Q: The target is a Nocardia protein containing an MmyB-like transcription regulator ligand binding domain: MARASSPRRDSRPTSTTLPSGKILRAYLDPLQTVLDGNEVLHRMMPCLDKADHNGMRWMLTQPPVTRVYGWRGELLDLVRNLRTVLARYRNDPRAQELVRTLRKDIAFRSAWDGTPMQVTYDWPRTTPMRLRIPGTRQPLALNLEINEYGACSEVLVVHGLYSTPAIVC

The starting minibinder is: MSKKLKEFMDAFDKLQDEYQEREDITDEEEKAELRAFYKANPDEAWEYYKQSGNEDLRNAKTFEELLDILDKL

Predicted complex (target, then binder):
Amino acid sequence: MARASSPRRDSRPTSTTLPSGKILRAYLDPLQTVLDGNEVLHRMMPCLDKADHNGMRWMLTQPPVTRVYGWRGELLDLVRNLRTVLARYRNDPRAQELVRTLRKDIAFRSAWDGTPMQVTYDWPRTTPMRLRIPGTRQPLALNLEINEYGACSEVLVVHGLYSTPAIVC
Amino acid sequence: MSKKLKEFMDAFDKLQDEYQEREDITDEEEKAELRAFYKANPDEAWEYYKQSGNEDLRNAKTFEELLDILDKL
């Protein structure tokens, strides 16, 4: 679990929906290209430029002791989501080239070829993404919320929110 | 994909999951155990990383170079 915010000074816990001060924010296109992101995003996803700013490619450049816990399961979930999105963009040359590039990786190819016809997953995700902080073995748990940016289906907004431990009375 | 390669990938995924949940070993100990796993399965490890999305790993020229790159990651 990520370190919870401290209420010891006069600050109060955030009310119900947003833990104070711990927000990953990213703007993606439907093909998972990172269009923009805040400092938290770049700290959690180092070397994104080596992945052509693409979230799926970033996952494939990460070796086995990666920053994403349960990496194989996270890859399978992303592949299933990507199949759903790419059905809409199947005639787009950028989408076709992305798939060809990703398929060069054996882990992606295995997940891609082994996934049956689309089973739609619920949005938003219900399980935290666990990320390894460089220099520690304690994972950081992020609840990810993914929404369309306004009425535009061409941009998605991702917020990563830390879980704050509840104070039980 | 060959049966041996699939078994390697399954064993590797299980090993990674186990190490990611352990807080009682150091990063150095984890790397040493992973290196031993690769050396016990050299043909499969080579074939797996030759098809890696990571260009540095994919482009390694020898198995020893591959292991050295993996140790630095």

Where do they meet?

A: Binder helix 1 contacts target Pro64, Tyr69, Arg72 and Ile106. Helix 2 forms salt bridges with target Arg132 and Arg137, while helix 3 meets target Ile106 and Arg109. All structures here are computed, and every binding verdict comes from a predicted score, not a measurement.

Q: Binder Tyr48 rests on target Ile106, and binder Leu73 on target Pro63. What happens with phenylalanine in place of Tyr48 and methionine in place of Leu73?

A: Predicted binding is about the same, so the start remains the running best. Both replacements keep those contacts, suggesting that other nonpolar side chains can serve here.

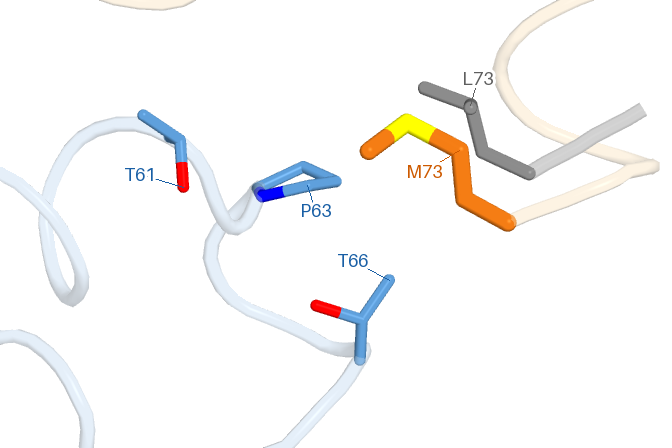
Methionine in place of Leu73 near target Pro63, with the old side chain gray, the new one orange and target residues blue. Dashes in these pictures mark polar contacts in a single prediction; only those that persist from model to model count as bonds in the text.

Q: Next come arginine in place of Phe12, which lies against target Pro64, and tyrosine in place of Arg22, whose backbone hydrogen-bonds to target Arg137.

A: This variant is predicted to bind far worse. The model cannot place it reliably, so contacts cannot show which substitution is responsible.

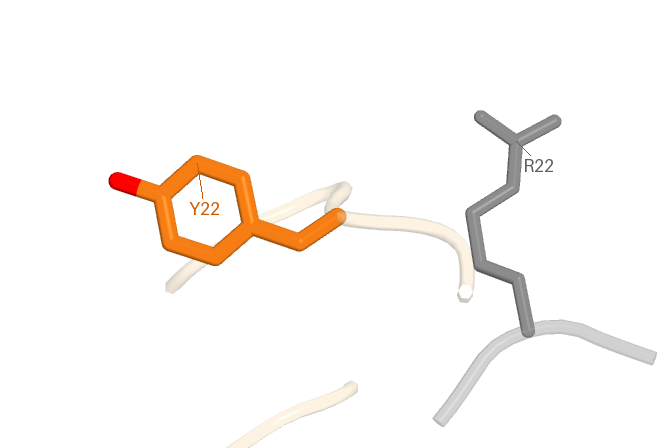
Tyrosine in place of Arg22, overlaid on the earlier pose.

Q: What about glutamate in place of that same Phe12, with leucine in place of Tyr19, whose backbone bonds to target Arg137?

A: The pair is superior by the score and becomes the running best. Binder Glu12 only grazes target Pro64, Leu19 keeps the backbone bond, and binder Asp13 loses its salt bridge to target Arg72. These contacts do not explain the gain.

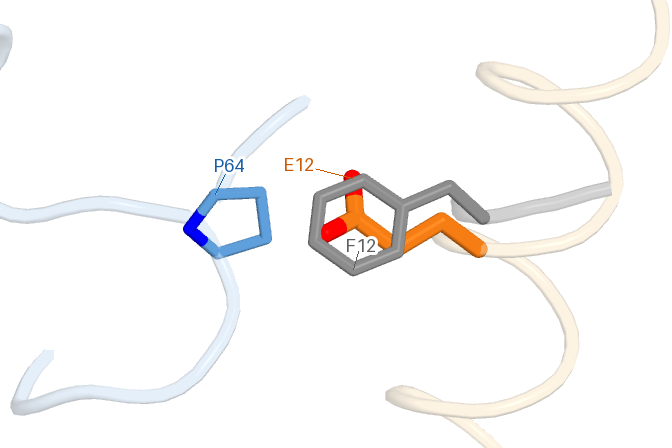
Glutamate in place of Phe12, beside target Pro64.

Q: Binder Gln16 touches target Pro64 and Val65, bonding to the Pro64 backbone, while binder Glu23 brushes target Arg137 and Gln138. How do tyrosine in place of Gln16 and isoleucine in place of Glu23 fare?

A: They are heavily disfavored by the calculation, with no dependable pose. The ring may crowd the target loop, though neither substitution is isolated.

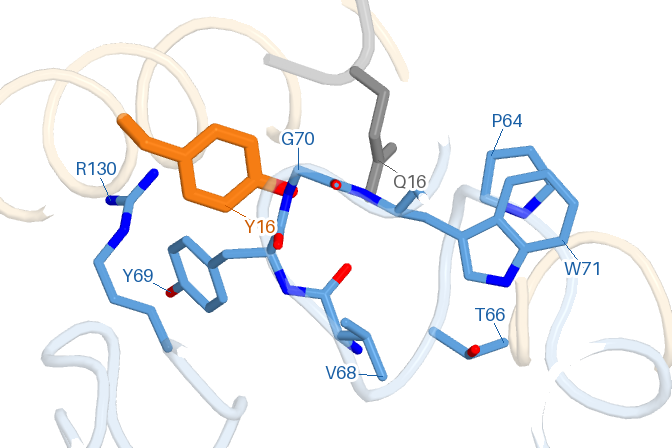
Tyrosine in place of Gln16, overlaid on the earlier pose near target Pro64 and Tyr69.

Q: And isoleucine in place of Gln16, with glutamate in place of Gln20, which contacts target Tyr69 and bonds to the target's Gly70 backbone?

A: The score hardly moves, and neither is kept. Binder Ile16 retains the packing without the hydrogen bond, which therefore seems dispensable. Binder Glu20 preserves both contacts, and binder Ile25 now meets target Arg137.

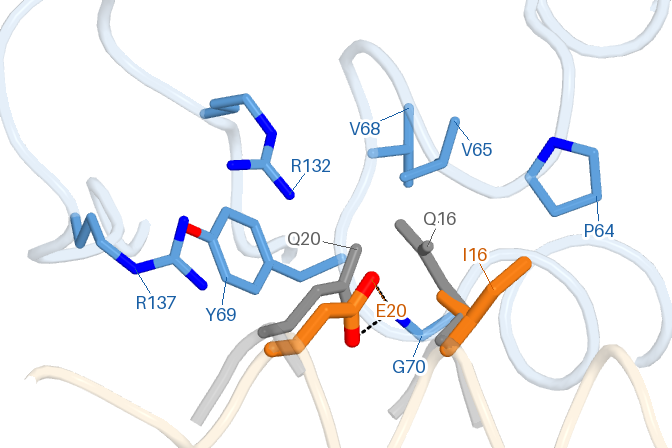
Isoleucine in place of Gln16 and glutamate in place of Gln20, near target Pro64, Val65 and Tyr69.

Q: The next trial returns to the binder loop beside target Arg137, with valine in place of Arg22 and aspartate in place of Glu23.

A: By the model, it is much less likely to bind, and its placement is uncertain. Both trials replacing Arg22 fare badly, hinting that this loop's shape matters, but each includes another substitution.

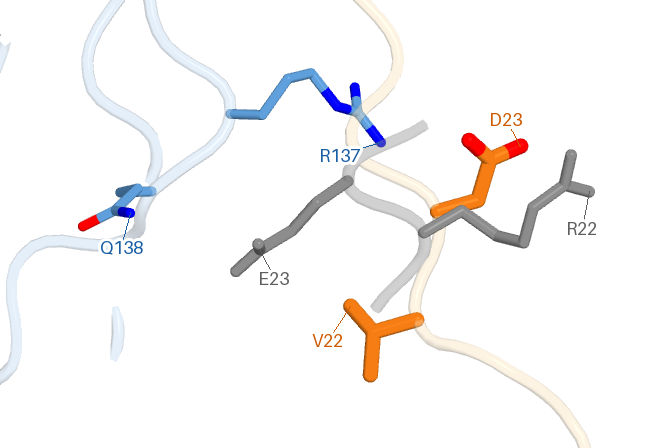
Valine in place of Arg22 and aspartate in place of Glu23, overlaid on the earlier pose near target Arg137 and Gln138.

Q: What of serine in place of Ile25, which skims target Arg137, and isoleucine in place of Gly53, whose backbone bonds to target Asp105?

A: The modelled interaction gets far weaker, leaving no trustworthy pose. Glycine allows turns that branched isoleucine resists, which is one possible cause.

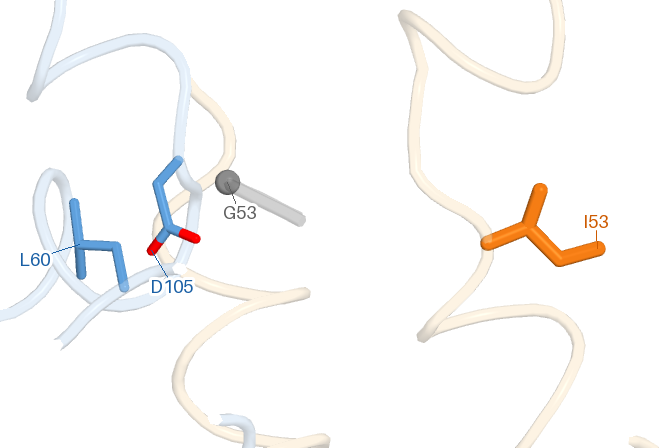
Isoleucine in place of Gly53, overlaid on the earlier pose near target Leu60 and Asp105.

Q: Binder Glu30 forms salt bridges with target Arg132 and Arg137, and binder Tyr49 lightly touches target Pro63 and Pro64. What follows from aspartate in place of Glu30 and glutamate in place of Tyr49?

A: The result is far inferior by the score and cannot be positioned with confidence. Aspartate may fall short of the arginines, or a charge may sit poorly beside the prolines.

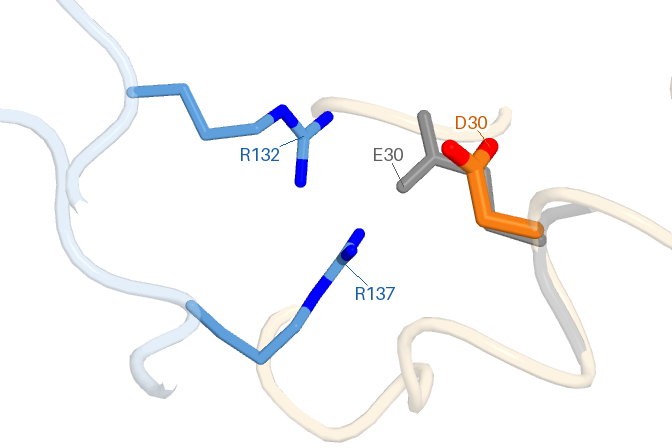
Aspartate in place of Glu30, overlaid on the earlier pose near target Arg132 and Arg137.

Q: Suppose there is methionine in place of that bridging Glu30, plus arginine in place of Lys6, which has no lasting target contact?

A: The calculation favors this, making it the running best. Binder Met30 nestles against target Val65, Thr66 and Arg132, and binder Lys31 reaches Thr66, while Arg6 stays unengaged. The added packing plausibly outweighs the loss of hydrogen bonds to target Pro64 and Arg137 and a salt bridge to target Arg130.

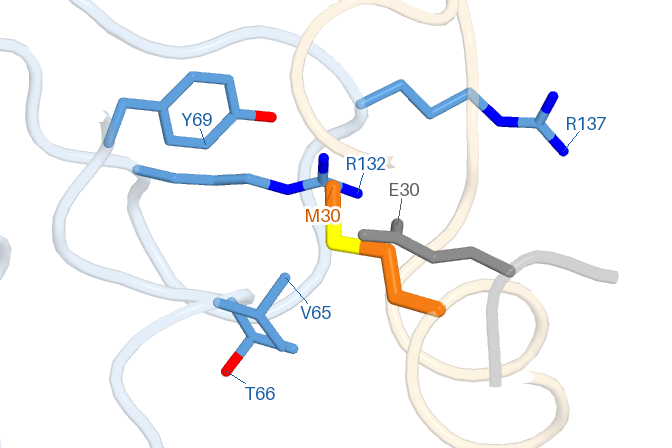
Methionine in place of Glu30, near target Val65, Thr66 and Arg132.

Q: Binder Gln16 and Leu19 now both lean on target Val65. How about tyrosine in place of Gln16 and arginine in place of Leu19?

A: Predicted binding is much worse. Binder Tyr16 bonds to the target backbone at Pro64 and Arg67, but Arg19 finds no stable partner, and binder Gln20 loses its bond to target Gly70. Those losses may cost more than the ring supplies.

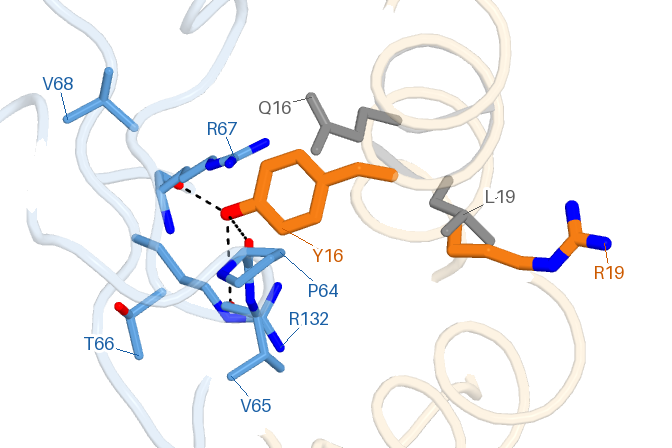
Tyrosine in place of Gln16 and arginine in place of Leu19, near target Pro64, Val65 and Arg67.

Q: Binder Gln20 bonds to the target backbone at Val65, Val68 and Gly70. Binder Asp27 pairs with target Arg132 and bonds to the target's Gly135 backbone. What about tyrosine in place of Gln20 and tryptophan in place of Asp27?

A: They are strongly disfavored by the calculation. Of those bonds, only the one to Val68 survives, although binder Trp27 lies against target Val65, Thr66 and Arg132. Aromatic bulk apparently cannot replace this polar network.

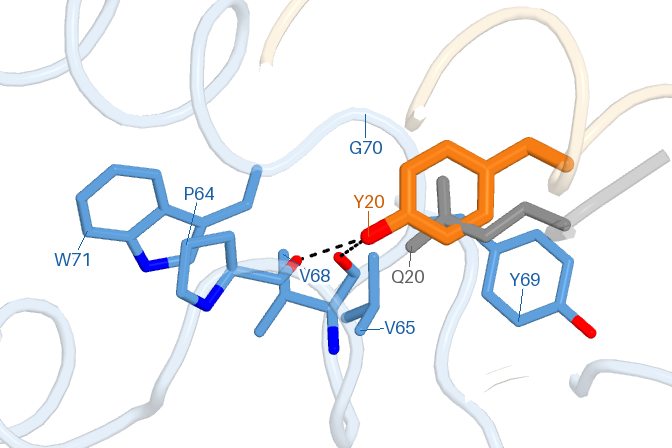
Tyrosine in place of Gln20, near target Val68, Tyr69 and Gly70.

Q: And serine in place of Lys72, which lacks a steady target partner, with tyrosine in place of Leu73, which sits on target Pro63?

A: The modelled interaction gets stronger, and both join the running best. Binder Ser72 stays free, while Tyr73 remains on Pro63, perhaps benefiting from how well aromatic rings fit against proline. Elsewhere, binder Glu12 and Gln16 gain polar contacts with target Arg67 as some packing on target Val65 and Thr66 disappears, so the cause may be indirect.

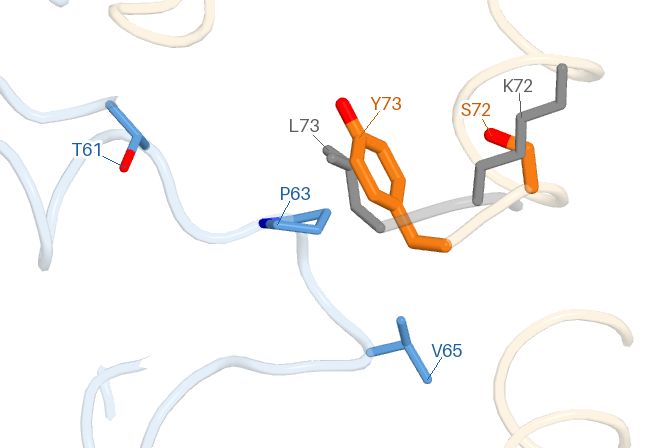
Serine in place of Lys72 and tyrosine in place of Leu73, near target Thr61 and Pro63.

Q: Next is aspartate in place of Leu5, which contacts target Ile106, with glutamate in place of Thr26, which grazes target Arg132 and Arg137.

A: Binding becomes far less likely by the model, and no reliable pose emerges. Aspartate probably suits neither the helix nor the nonpolar Ile106, though the other substitution could contribute.

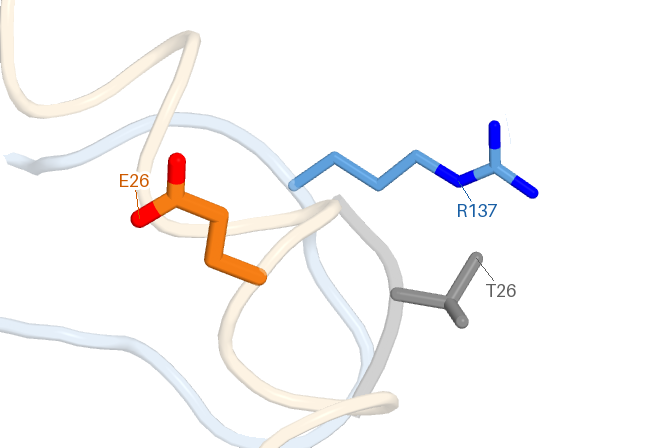
Glutamate in place of Thr26, overlaid on the earlier pose near target Arg137.

Q: Binder Tyr49 brushes target Pro64 and Arg67. Binder Gln51 rests on target Ile106, shares a backbone bond with it, and bonds to target Arg109. What do phenylalanine in place of Tyr49 and glycine in place of Gln51 do?

A: They are about level by the score, so the running best stands. Binder Gly51 keeps only the backbone bond, while binder Phe49 and Leu70 settle against target Pro64, possibly compensating.

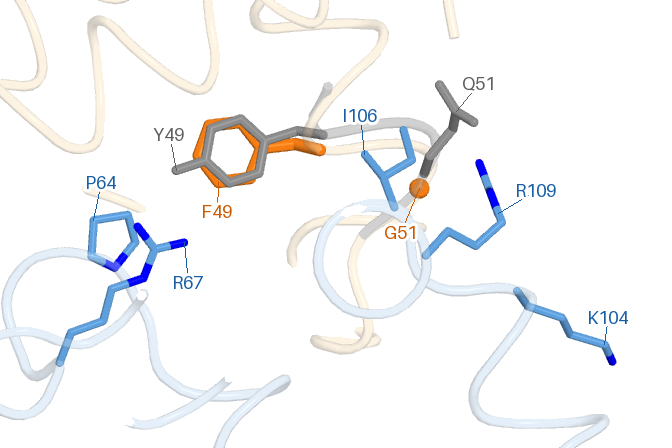
Phenylalanine in place of Tyr49 and glycine in place of Gln51, near target Pro64, Ile106 and Arg109.

Q: And asparagine in place of both Asp13, which lies against target Arg72, and Asp17, which just reaches target Gly70?

A: Predicted binding is essentially unchanged, and neither is carried forward. Both contacts persist, suggesting that these charges matter little.

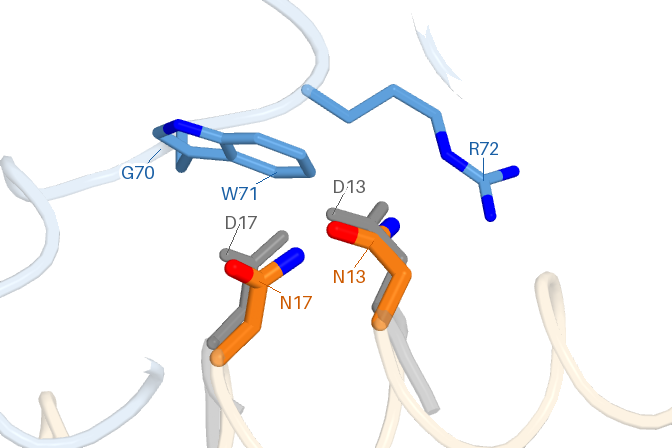
Asparagine in place of Asp13 and Asp17, near target Gly70 and Arg72.

Q: Which design is best overall?

A: The one carrying Arg6, Glu12, Leu19, Met30, Ser72 and Tyr73. It is predicted to bind far better than the start, with a confidently modelled interface: MSKKLREFMDAEDKLQDELQEREDITDEEMKAELRAFYKANPDEAWEYYKQSGNEDLRNAKTFEELLDILDSY

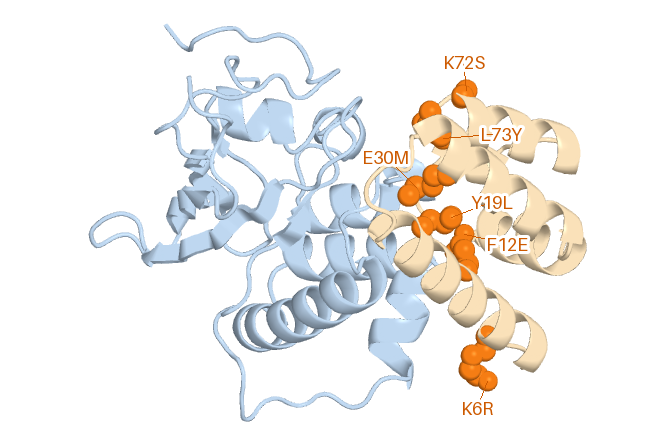
The final complex, with the target pale blue, the binder pale orange and side chains that differ from the start as orange spheres.

Q: What does this target want from a binder?

A: The predictions favor nonpolar cover for target Ile106 from binder Leu5, Met9 and Tyr48, a flexible hydrophobic side chain at binder position 30 beside target Val65, and an aromatic or other nonpolar group at position 73 on target Pro63. They also favor polar partners: binder Gln20 for the target backbone around Val68 and Gly70, binder Glu12 and Gln16 for target Arg67, and binder Asp27 for target Arg132.

Because substitutions come in pairs, individual blame is tentative. Still, the predictions disfavor binders with large rings at 16, 20 or 27, acids at 5 or 49, or changes to loop residues Arg22, Glu23 and Gly53.